Student: A tryptophan sits in a loop of our target, a bacterial cupin type-2 domain-containing protein. How does a nanobody fare against this protein?

Target: MQNRNHQTKEEKLHSFMEKLKKLKQRDNQNVSSDCLVVHSNDAIWLDSSVTGNPSEIGVLVDIPTKTMEFYLQRIPAHSSTDLQRHVHESIHYVIEGEGYSEIGDQIVKWSTGDFVYTPPWIWHRHYNSGDTDVRMLLIENSRLLDALDANRRESLGMISFKEYFKNN

Starting nanobody, numbered sequentially along its chain: EVQLVESGGGLVQPGGSLRLSCAASGRTGSAANMGWFRQAPGQEREFVALIEWSGGITDYSDSAKGRFTISRDNAKNTVYLQMNSLKPEDTGVYFCAALRAGRSLSPYWGQGTQVTVSS

A model of the two together, with the target as the first chain:
């Protein structure tokens, strides 16, 4: 029993030292060119059957970012995202269109070229009340917070007004 | 802080029309989601209609579809319910409601306005 514990300690130390050597040597690792450019046409689009709301999310599955997450998003005419909050913060860059967001107790309008900031843990919802699609780039630090087991999210879905007042 | 004041209720004959108003006050800007509920004597309060801040997204109960129209005028911070082809079963107290999203969700109710549909 003592020899097993002693050998286990030596094995753990060896494994740790090997990890340190690999970190030092990673200066010479090749970076695949396939990871340096991710083409928007390769996005995998998730529709309302997956998202639970009319908005669609384009997932850039091959993007190898360590701390940031990127999505493309389309909000169809006369629709919105769900009402949600999450610990990760996010920016929506408006590629095309106009609309508004409820962020906390404020309503903020936006249009093509604007950056919309969603602070941590604040209820928010993005609305497209117009007749054409809104297209956005979503940037968030969710990969970092997920890696730290420090993220949290809640959603009330699309019909929260009607259901919320029913119970309150 | 948002305060809601309804008006426009009254007595009307079957087939008639009424227009309800809900004036919102308090902080600048209205809640993104506002709507109407109603309560008949001895019954639970029921959903009637919903409108979001810009007016482009609305929802109606089955009993309201085709007869009622919700609208809003953000310059006046007022939400309207145009009720046409009224029936005796539409009788009840009509409440304006607003849901604000913030650090927590905050429901607001008006005091209600009576609508009576009878011959």
């Amino acid at each position: 029993m003592q020899n097993r514990n002693h050998q286990t300690k030596e094995e753990k130390l060896h494994s740790f030292m090997e990890k340190l050597k690999k970190l030092k040597q990673r200066d010479n690792q090749n970076v695949s060119s396939d990871c340096l450019v991710v083409h928007s046409n390769d996005a995998i689009w998730l529709d309302s059957s997956v998202t639970g709301n009319p908005s669609e999310i384009g997932v850039l599955v091959d993007i190898p970012t360590k701390t940031m997450e990127f999505y493309l998003q389309r909000i169809p005419a006369h629709s919105s995202t769900d009402l949600q909050r999450h610990v990760h913060e996010s920016i929506h860059y408006v590629i095309e269109g106009e609309g508004y967001s409820e962020i906390g107790d404020q309503i903020v309008k936006w249009s093509t070229g604007d950056f919309v900031y969603t602070p941590p843990w604040i209820w928010h919802r993005h609305y497209n009340s117009g007749d054409t699609d809104v297209r956005m780039l979503l940037i968030e630090n969710s990969r970092l917070l997920d890696a730290l087991d420090a993220n949290r999210r809640e959603s009330l879905g699309m019909i929260s007004f009607k259901e919320y007042f029913k119970n309150n | 802080e948002v305060q809601l004041v309804e008006s426009g209720g009254g007595l009307v004959q079957p087939g008639g029309s009424l227009r309800l108003s809900c004036a919102a006050s308090g902080r600048t800007g209205s809640a993104a989601n506002m709507g109407w509920f109603r309560q008949a004597p001895g019954q639970e309060r029921e959903f009637v209609a919903l409108i979001e801040w810009s007016g482009g997204i609305t929802d109606y109960s089955d009993s309201a579809k085709g007869r009622f129209t919700i609208s809003r005028d953000n310059a006046k911070n007022t939400v309207y319910l145009q009720m046409n082809s009224l029936k005796p079963e539409d009788t009840g107290v009509y409440f304006c409601a607003a849901l604000r999203a913030g650090r927590s969700l905050s429901p607001y109710w008006g005091q209600g306005t009576q609508v009576t549909v009878s011959s």

Tutor: Initially, it has no reliably predicted placement. All structures and outcomes here come from computation, not experiment.

Student: Would Glu52Asp + Ser54Ile make the binder better?

Tutor: Probably, yes, and it becomes the running best. A pose emerges in which CDR2's Asp52 hydrogen-bonds to target Tyr100 and Ser129, while Ile54 rests against both. A shorter acid beside a greasy neighbour may suit this patch, though neither swap is isolated.

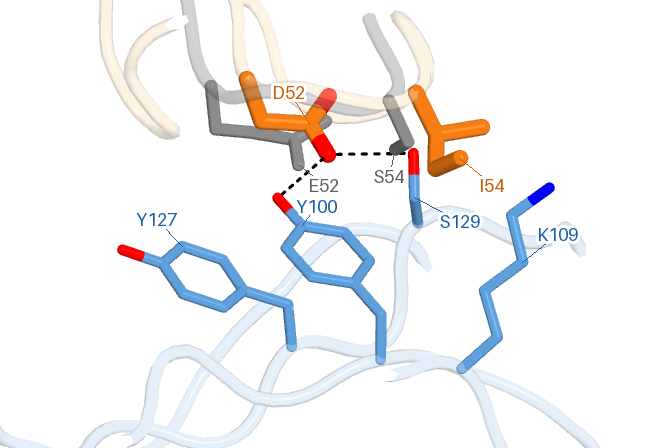
Glu52Asp + Ser54Ile near target Tyr100 and Ser129, with old side chains gray, new ones orange and target residues blue. Throughout, dashed lines are the polar contacts of just the one model drawn; the discussion ignores those that don't recur across predictions.

Student: Gly102Tyr: keep or toss, binding-wise?

Tutor: Toss; predicted binding worsens greatly. This CDR3 glycine grazes target Gly104, Asp105 and Trp123, and tyrosine leaves no dependable pose. The ring probably lacks room.

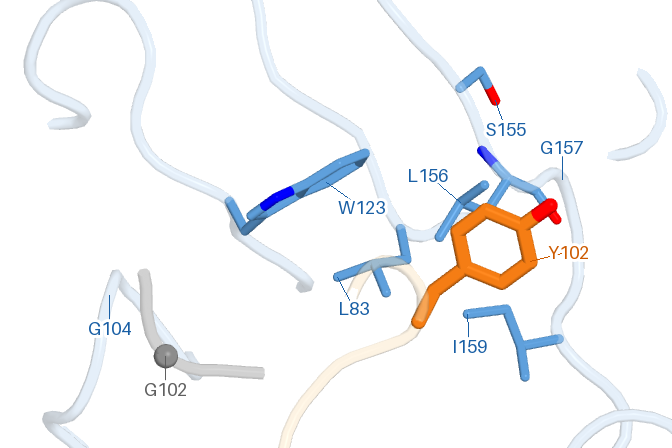
Gly102Tyr laid onto the earlier pose, near target Gly104 and Trp123.

Student: Does Leu99Pro + Ala101Ser show enhanced predicted affinity over the running best?

Tutor: No, sharply diminished, with placement uncertain. In CDR3, Leu99 lies against target Tyr164 and Phe165, while Ala101 touches target Glu102 and bonds to it through the binder's backbone. Proline may sacrifice aromatic packing or bend the loop.

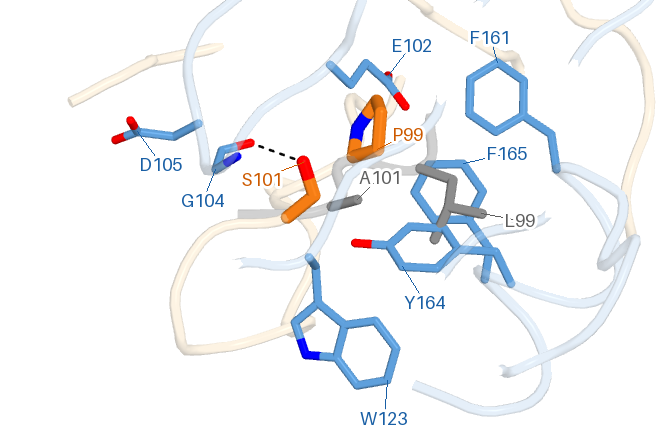
Leu99Pro + Ala101Ser near target Glu102, Tyr164 and Phe165.

Student: Does Ile57Gly make this a better binder?

Tutor: No, a much worse one in prediction. CDR2's Ile57 nestles against target His78, Ser79, Tyr127 and Ser129. Glycine removes that side chain, which probably explains why no convincing pose remains.

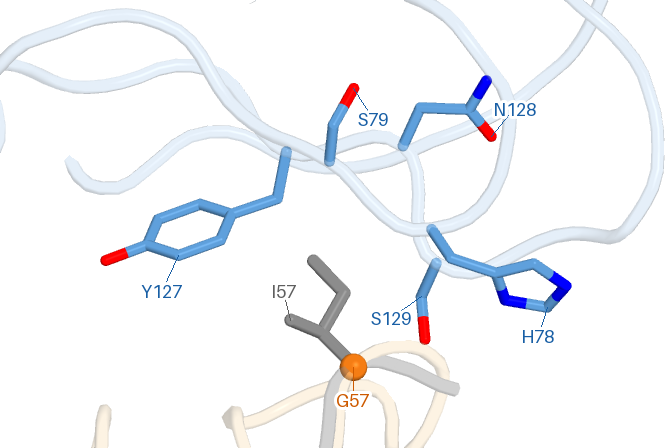
Ile57Gly laid onto the earlier pose, near target His78 and Tyr127.

Student: Compared with the running best, has Ser30Val improved binding?

Tutor: No, predicted binding is on a par, so serine stays. Either CDR1 residue only brushes target Ile107, suggesting a peripheral position. Elsewhere, binder Leu105 loses contact with target Leu83.

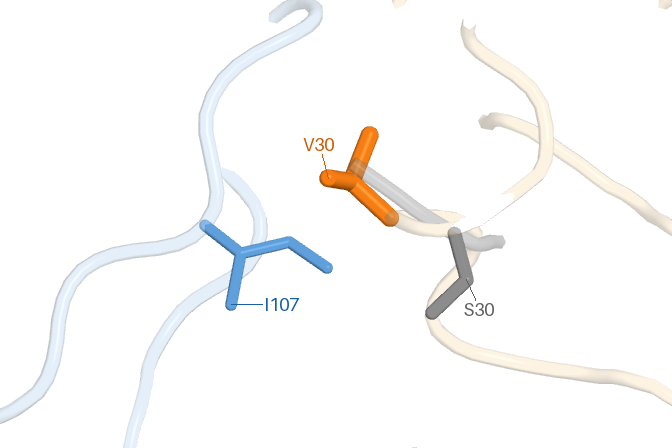
Ser30Val beside target Ile107.

Student: Would Gly55Leu + Leu99Asn make the binder better?

Tutor: Probably not; it looks far worse, without a settled pose. CDR2's Gly55 only skims target Ser129, while polar asparagine seems a poor replacement for leucine against target Tyr164 and Phe165. Either swap could be responsible.

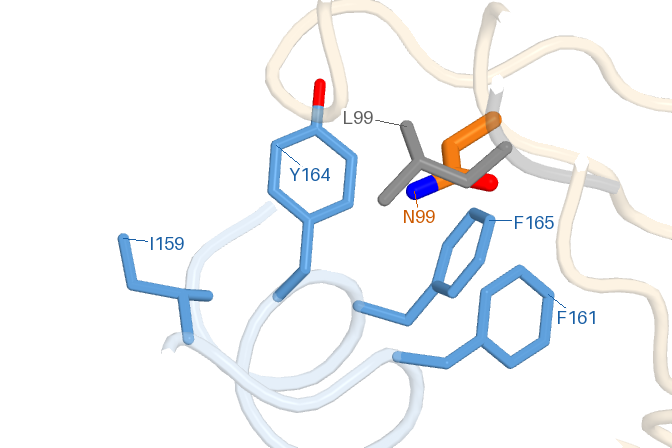
Leu99Asn near target Tyr164 and Phe165.

Student: Leu99Trp: keep or toss?

Tutor: Toss; modelled binding falls steeply and the pose becomes unreliable. Tryptophan is hydrophobic too, so the space beside target Tyr164 and Phe165 apparently selects for leucine's size and shape.

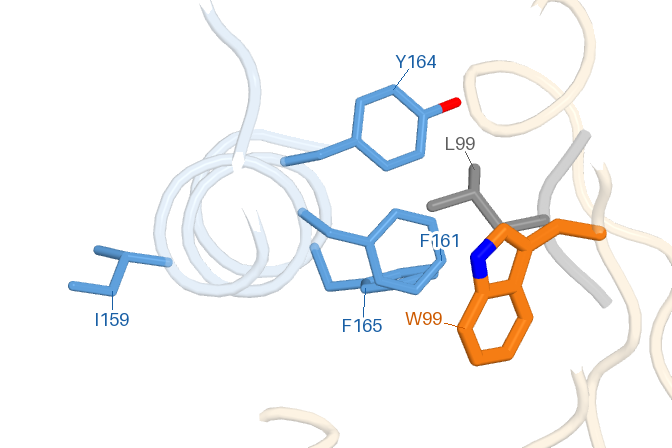
Leu99Trp near target Phe161, Tyr164 and Phe165.

Student: Does Ile57Asn show enhanced predicted affinity?

Tutor: No, greatly diminished, with no trustworthy placement. Neither glycine nor asparagine replaces isoleucine against target His78 and Tyr127, suggesting that nonpolar bulk matters.

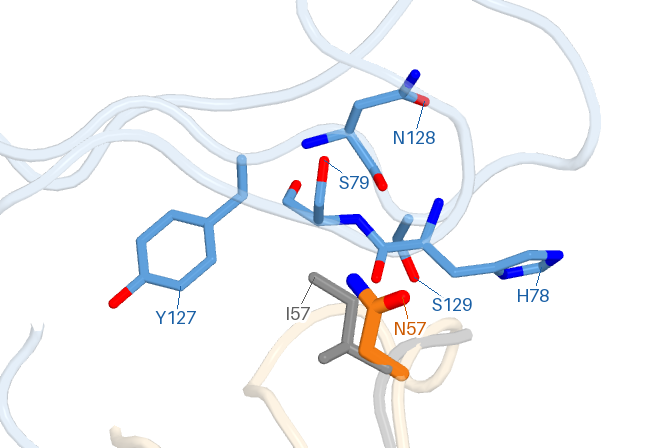
Ile57Asn laid onto the earlier pose, near target His78 and Tyr127.

Student: Does Ala32Tyr + Leu105Ala make a better binder?

Tutor: No, a far worse one computationally, lacking a clear pose. CDR1's Ala32 fits against target Glu102 and Tyr127, and CDR3's Leu105 against target Leu83, Leu156 and Tyr164. One swap may crowd its site while the other leaves a hollow.

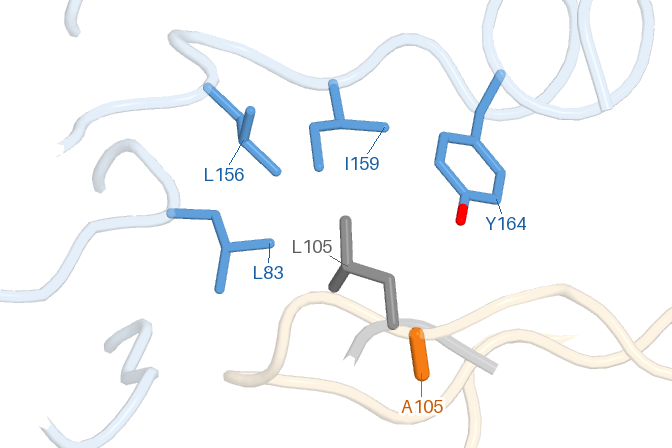
Leu105Ala laid onto the earlier pose, near target Leu83, Leu156 and Tyr164.

Student: Against the running best, has Ile54Pro + Gly102Thr improved binding?

Tutor: No, predicted binding has declined. Pro54 still meets target Tyr100 and Ser129. Thr102 presses on target Glu102, Gly104 and Trp123, hydrogen-bonding to Gly104's backbone. But the pose shifts, separating binder Ala32 from target Glu102 and Tyr127, and binder Asn33 from target Phe161. Those losses may outweigh the gains.

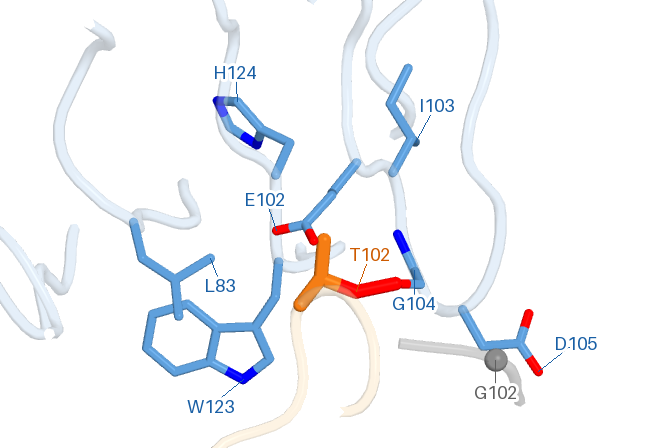
Gly102Thr near target Glu102, Gly104 and Trp123, with the old binder laid onto the new pose.

Student: Would Gly56Ser + Ala101Tyr make the binder better?

Tutor: Probably not; it looks much worse and cannot be placed with confidence. In CDR2, Gly56's backbone hydrogen-bonds to target His78 and Ser129, while binder Ala101 adjoins target Glu102. Either larger residue might disturb these close approaches.

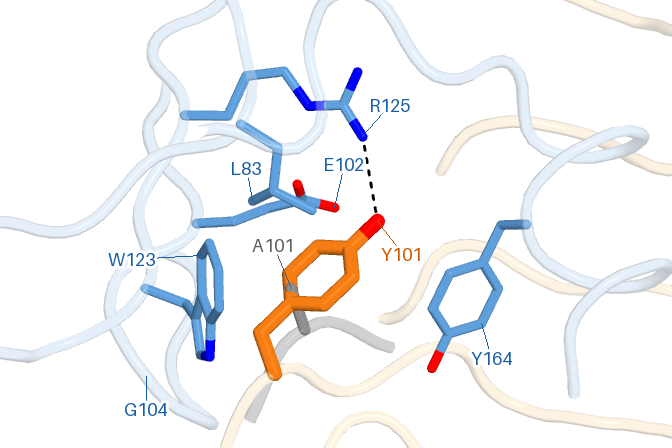
Ala101Tyr near target Glu102 and Trp123.

Student: Asn33Leu + Arg103Tyr: keep or toss?

Tutor: Keep; predicted binding improves, giving a new running best. In CDR1, Leu33 trades a hydrogen bond to target Tyr127 for packing against it and still touches target Phe161, although binder Ala97 loses that contact. CDR3's residue 103 only grazes target Arg85 and Trp123 either way. Leucine plausibly suits the two aromatic rings, but the credit belongs to the pair.

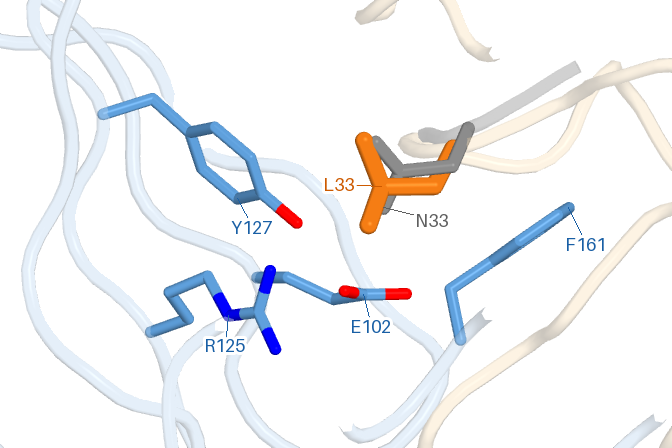
Asn33Leu near target Tyr127 and Phe161.

Student: Does Gly35Arg + Asp59Pro show enhanced predicted affinity?

Tutor: No, severely diminished, and the pose is uncertain. Proline removes the salt bridge from CDR2's Asp59 to target Lys162. Arginine may also crowd target Phe161, which CDR1's Gly35 just reaches.

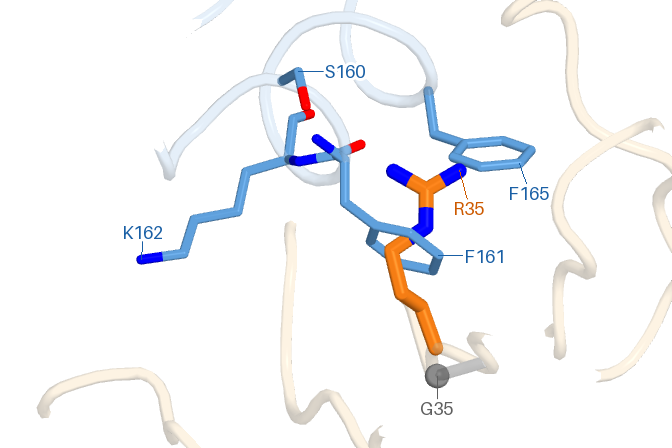
Gly35Arg laid onto the earlier pose, near target Phe161 and Lys162.

Student: Does Ala101Leu make this a better binder?

Tutor: Yes, it is predicted to, and it joins the running best. Alanine meets only target Glu102; leucine also reaches Leu83, Gly104 and Trp123, and bonds backbone to backbone with target Asp105. New backbone hydrogen bonds link binder Ala32 to target Glu102 and binder Gly102 to target Trp123. Filling this space seems to settle the loop.

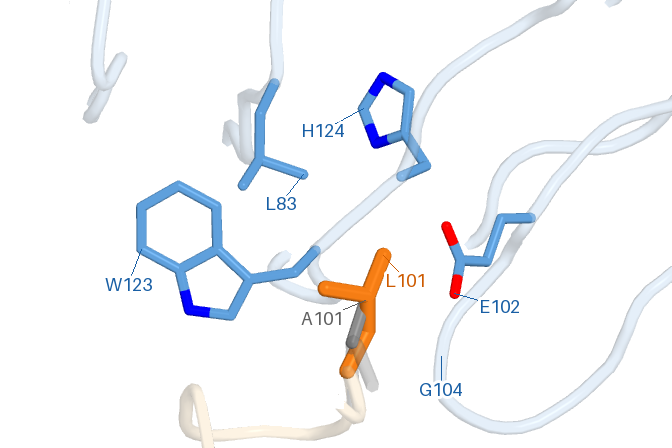
Ala101Leu near target Leu83, Glu102 and Trp123.

Student: Compared with that design, has Leu105Arg improved binding?

Tutor: No, predicted binding has declined sharply. Leucine lies against target Leu83, Trp123 and Tyr164. Arginine keeps Trp123, reaches target Leu156 and bonds through its backbone to Tyr164, but leaves Leu83. Binder residues 101, 102 and 103 also lose their backbone bonds to target Asp105, Trp123 and Arg85. A charge in this greasy patch may unseat CDR3.

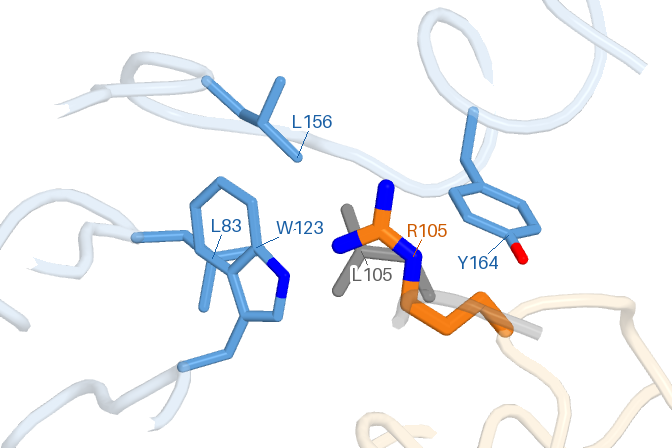
Leu105Arg near target Leu83, Trp123, Leu156 and Tyr164.

Student: Would Gly56Ser alone make the binder better?

Tutor: Probably not; it looks worse. Glycine's backbone bonds give way to faint contact with target His78, Asn128 and Ser129, and binder Asp52 loses its bond to Ser129. Even a small side chain seems to disrupt this approach.

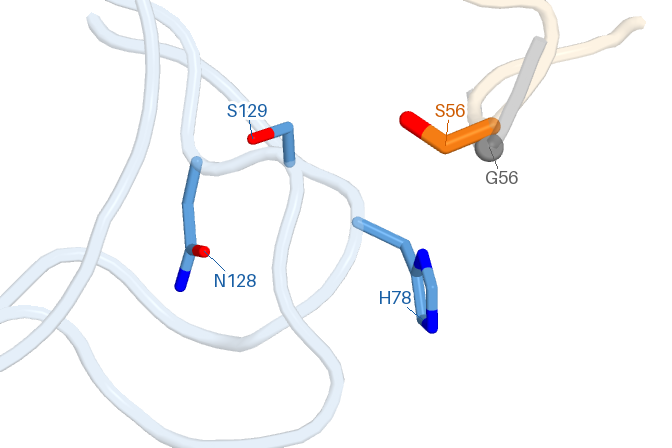
Gly56Ser near target His78, Asn128 and Ser129.

Student: Leu101Tyr + Ser104Pro: keep or toss?

Tutor: Toss; expected binding worsens greatly. Tyr101 retains target Leu83 and Glu102 and hydrogen-bonds to target Arg125, but loses Gly104, Asp105 and Trp123. Binder Ser104 skims Trp123, whereas proline makes no lasting contact. Backbone bonds from binder Ala32, Gly102 and Tyr103 vanish too. The ring's bulk or proline's rigidity could be distorting CDR3.

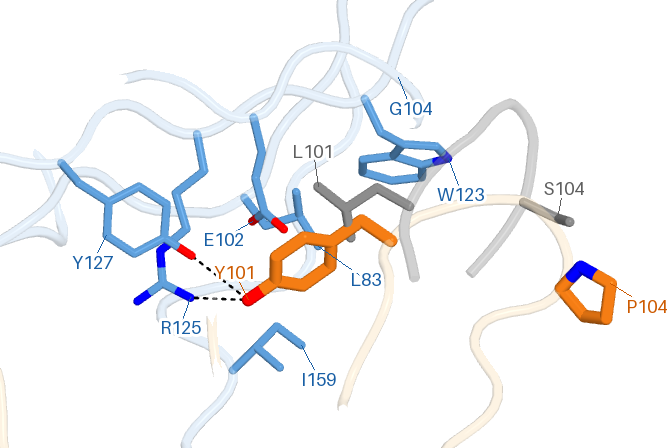
Leu101Tyr + Ser104Pro near target Leu83, Glu102, Trp123 and Arg125.

Student: Which design is best overall?

Tutor: The one carrying Asn33Leu + Glu52Asp + Ser54Ile + Ala101Leu + Arg103Tyr. It is predicted to bind far better than the start, with moderate confidence in its interface.

Final sequence: EVQLVESGGGLVQPGGSLRLSCAASGRTGSAALMGWFRQAPGQEREFVALIDWIGGITDYSDSAKGRFTISRDNAKNTVYLQMNSLKPEDTGVYFCAALRLGYSLSPYWGQGTQVTVSS

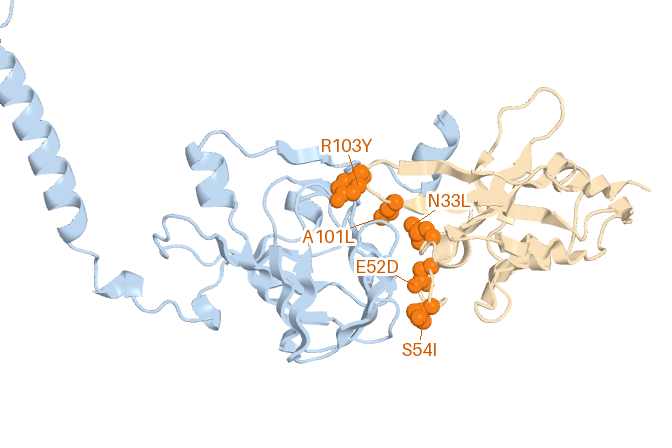
The final complex, with the target pale blue, the binder pale orange and side chains differing from the start as orange spheres.

Student: What does this target want from a binder?

Tutor: The predictions favor medium-sized aliphatic side chains against its aromatic surface: binder Leu99 on target Tyr164 and Phe165, Leu101 and Leu105 on target Leu83 and Trp123, and Ile57 on target His78 and Tyr127. Binder Leu33 and Ile54 fit that pattern, though each arrives with a partner swap.

They also favor glycine at binder positions 56 and 102, where the backbone itself hydrogen-bonds to the target. Short acids appear useful too, with binder Asp52 bonding to target Tyr100 and Ser129, and Asp59 pairing with target Lys162, although neither is tested alone.

They disfavor large rings at binder positions 99 and 102, glycine or asparagine at 57, arginine at 105 and serine at 56. Be wary of any swap that gains a local contact while costing its neighbours theirs.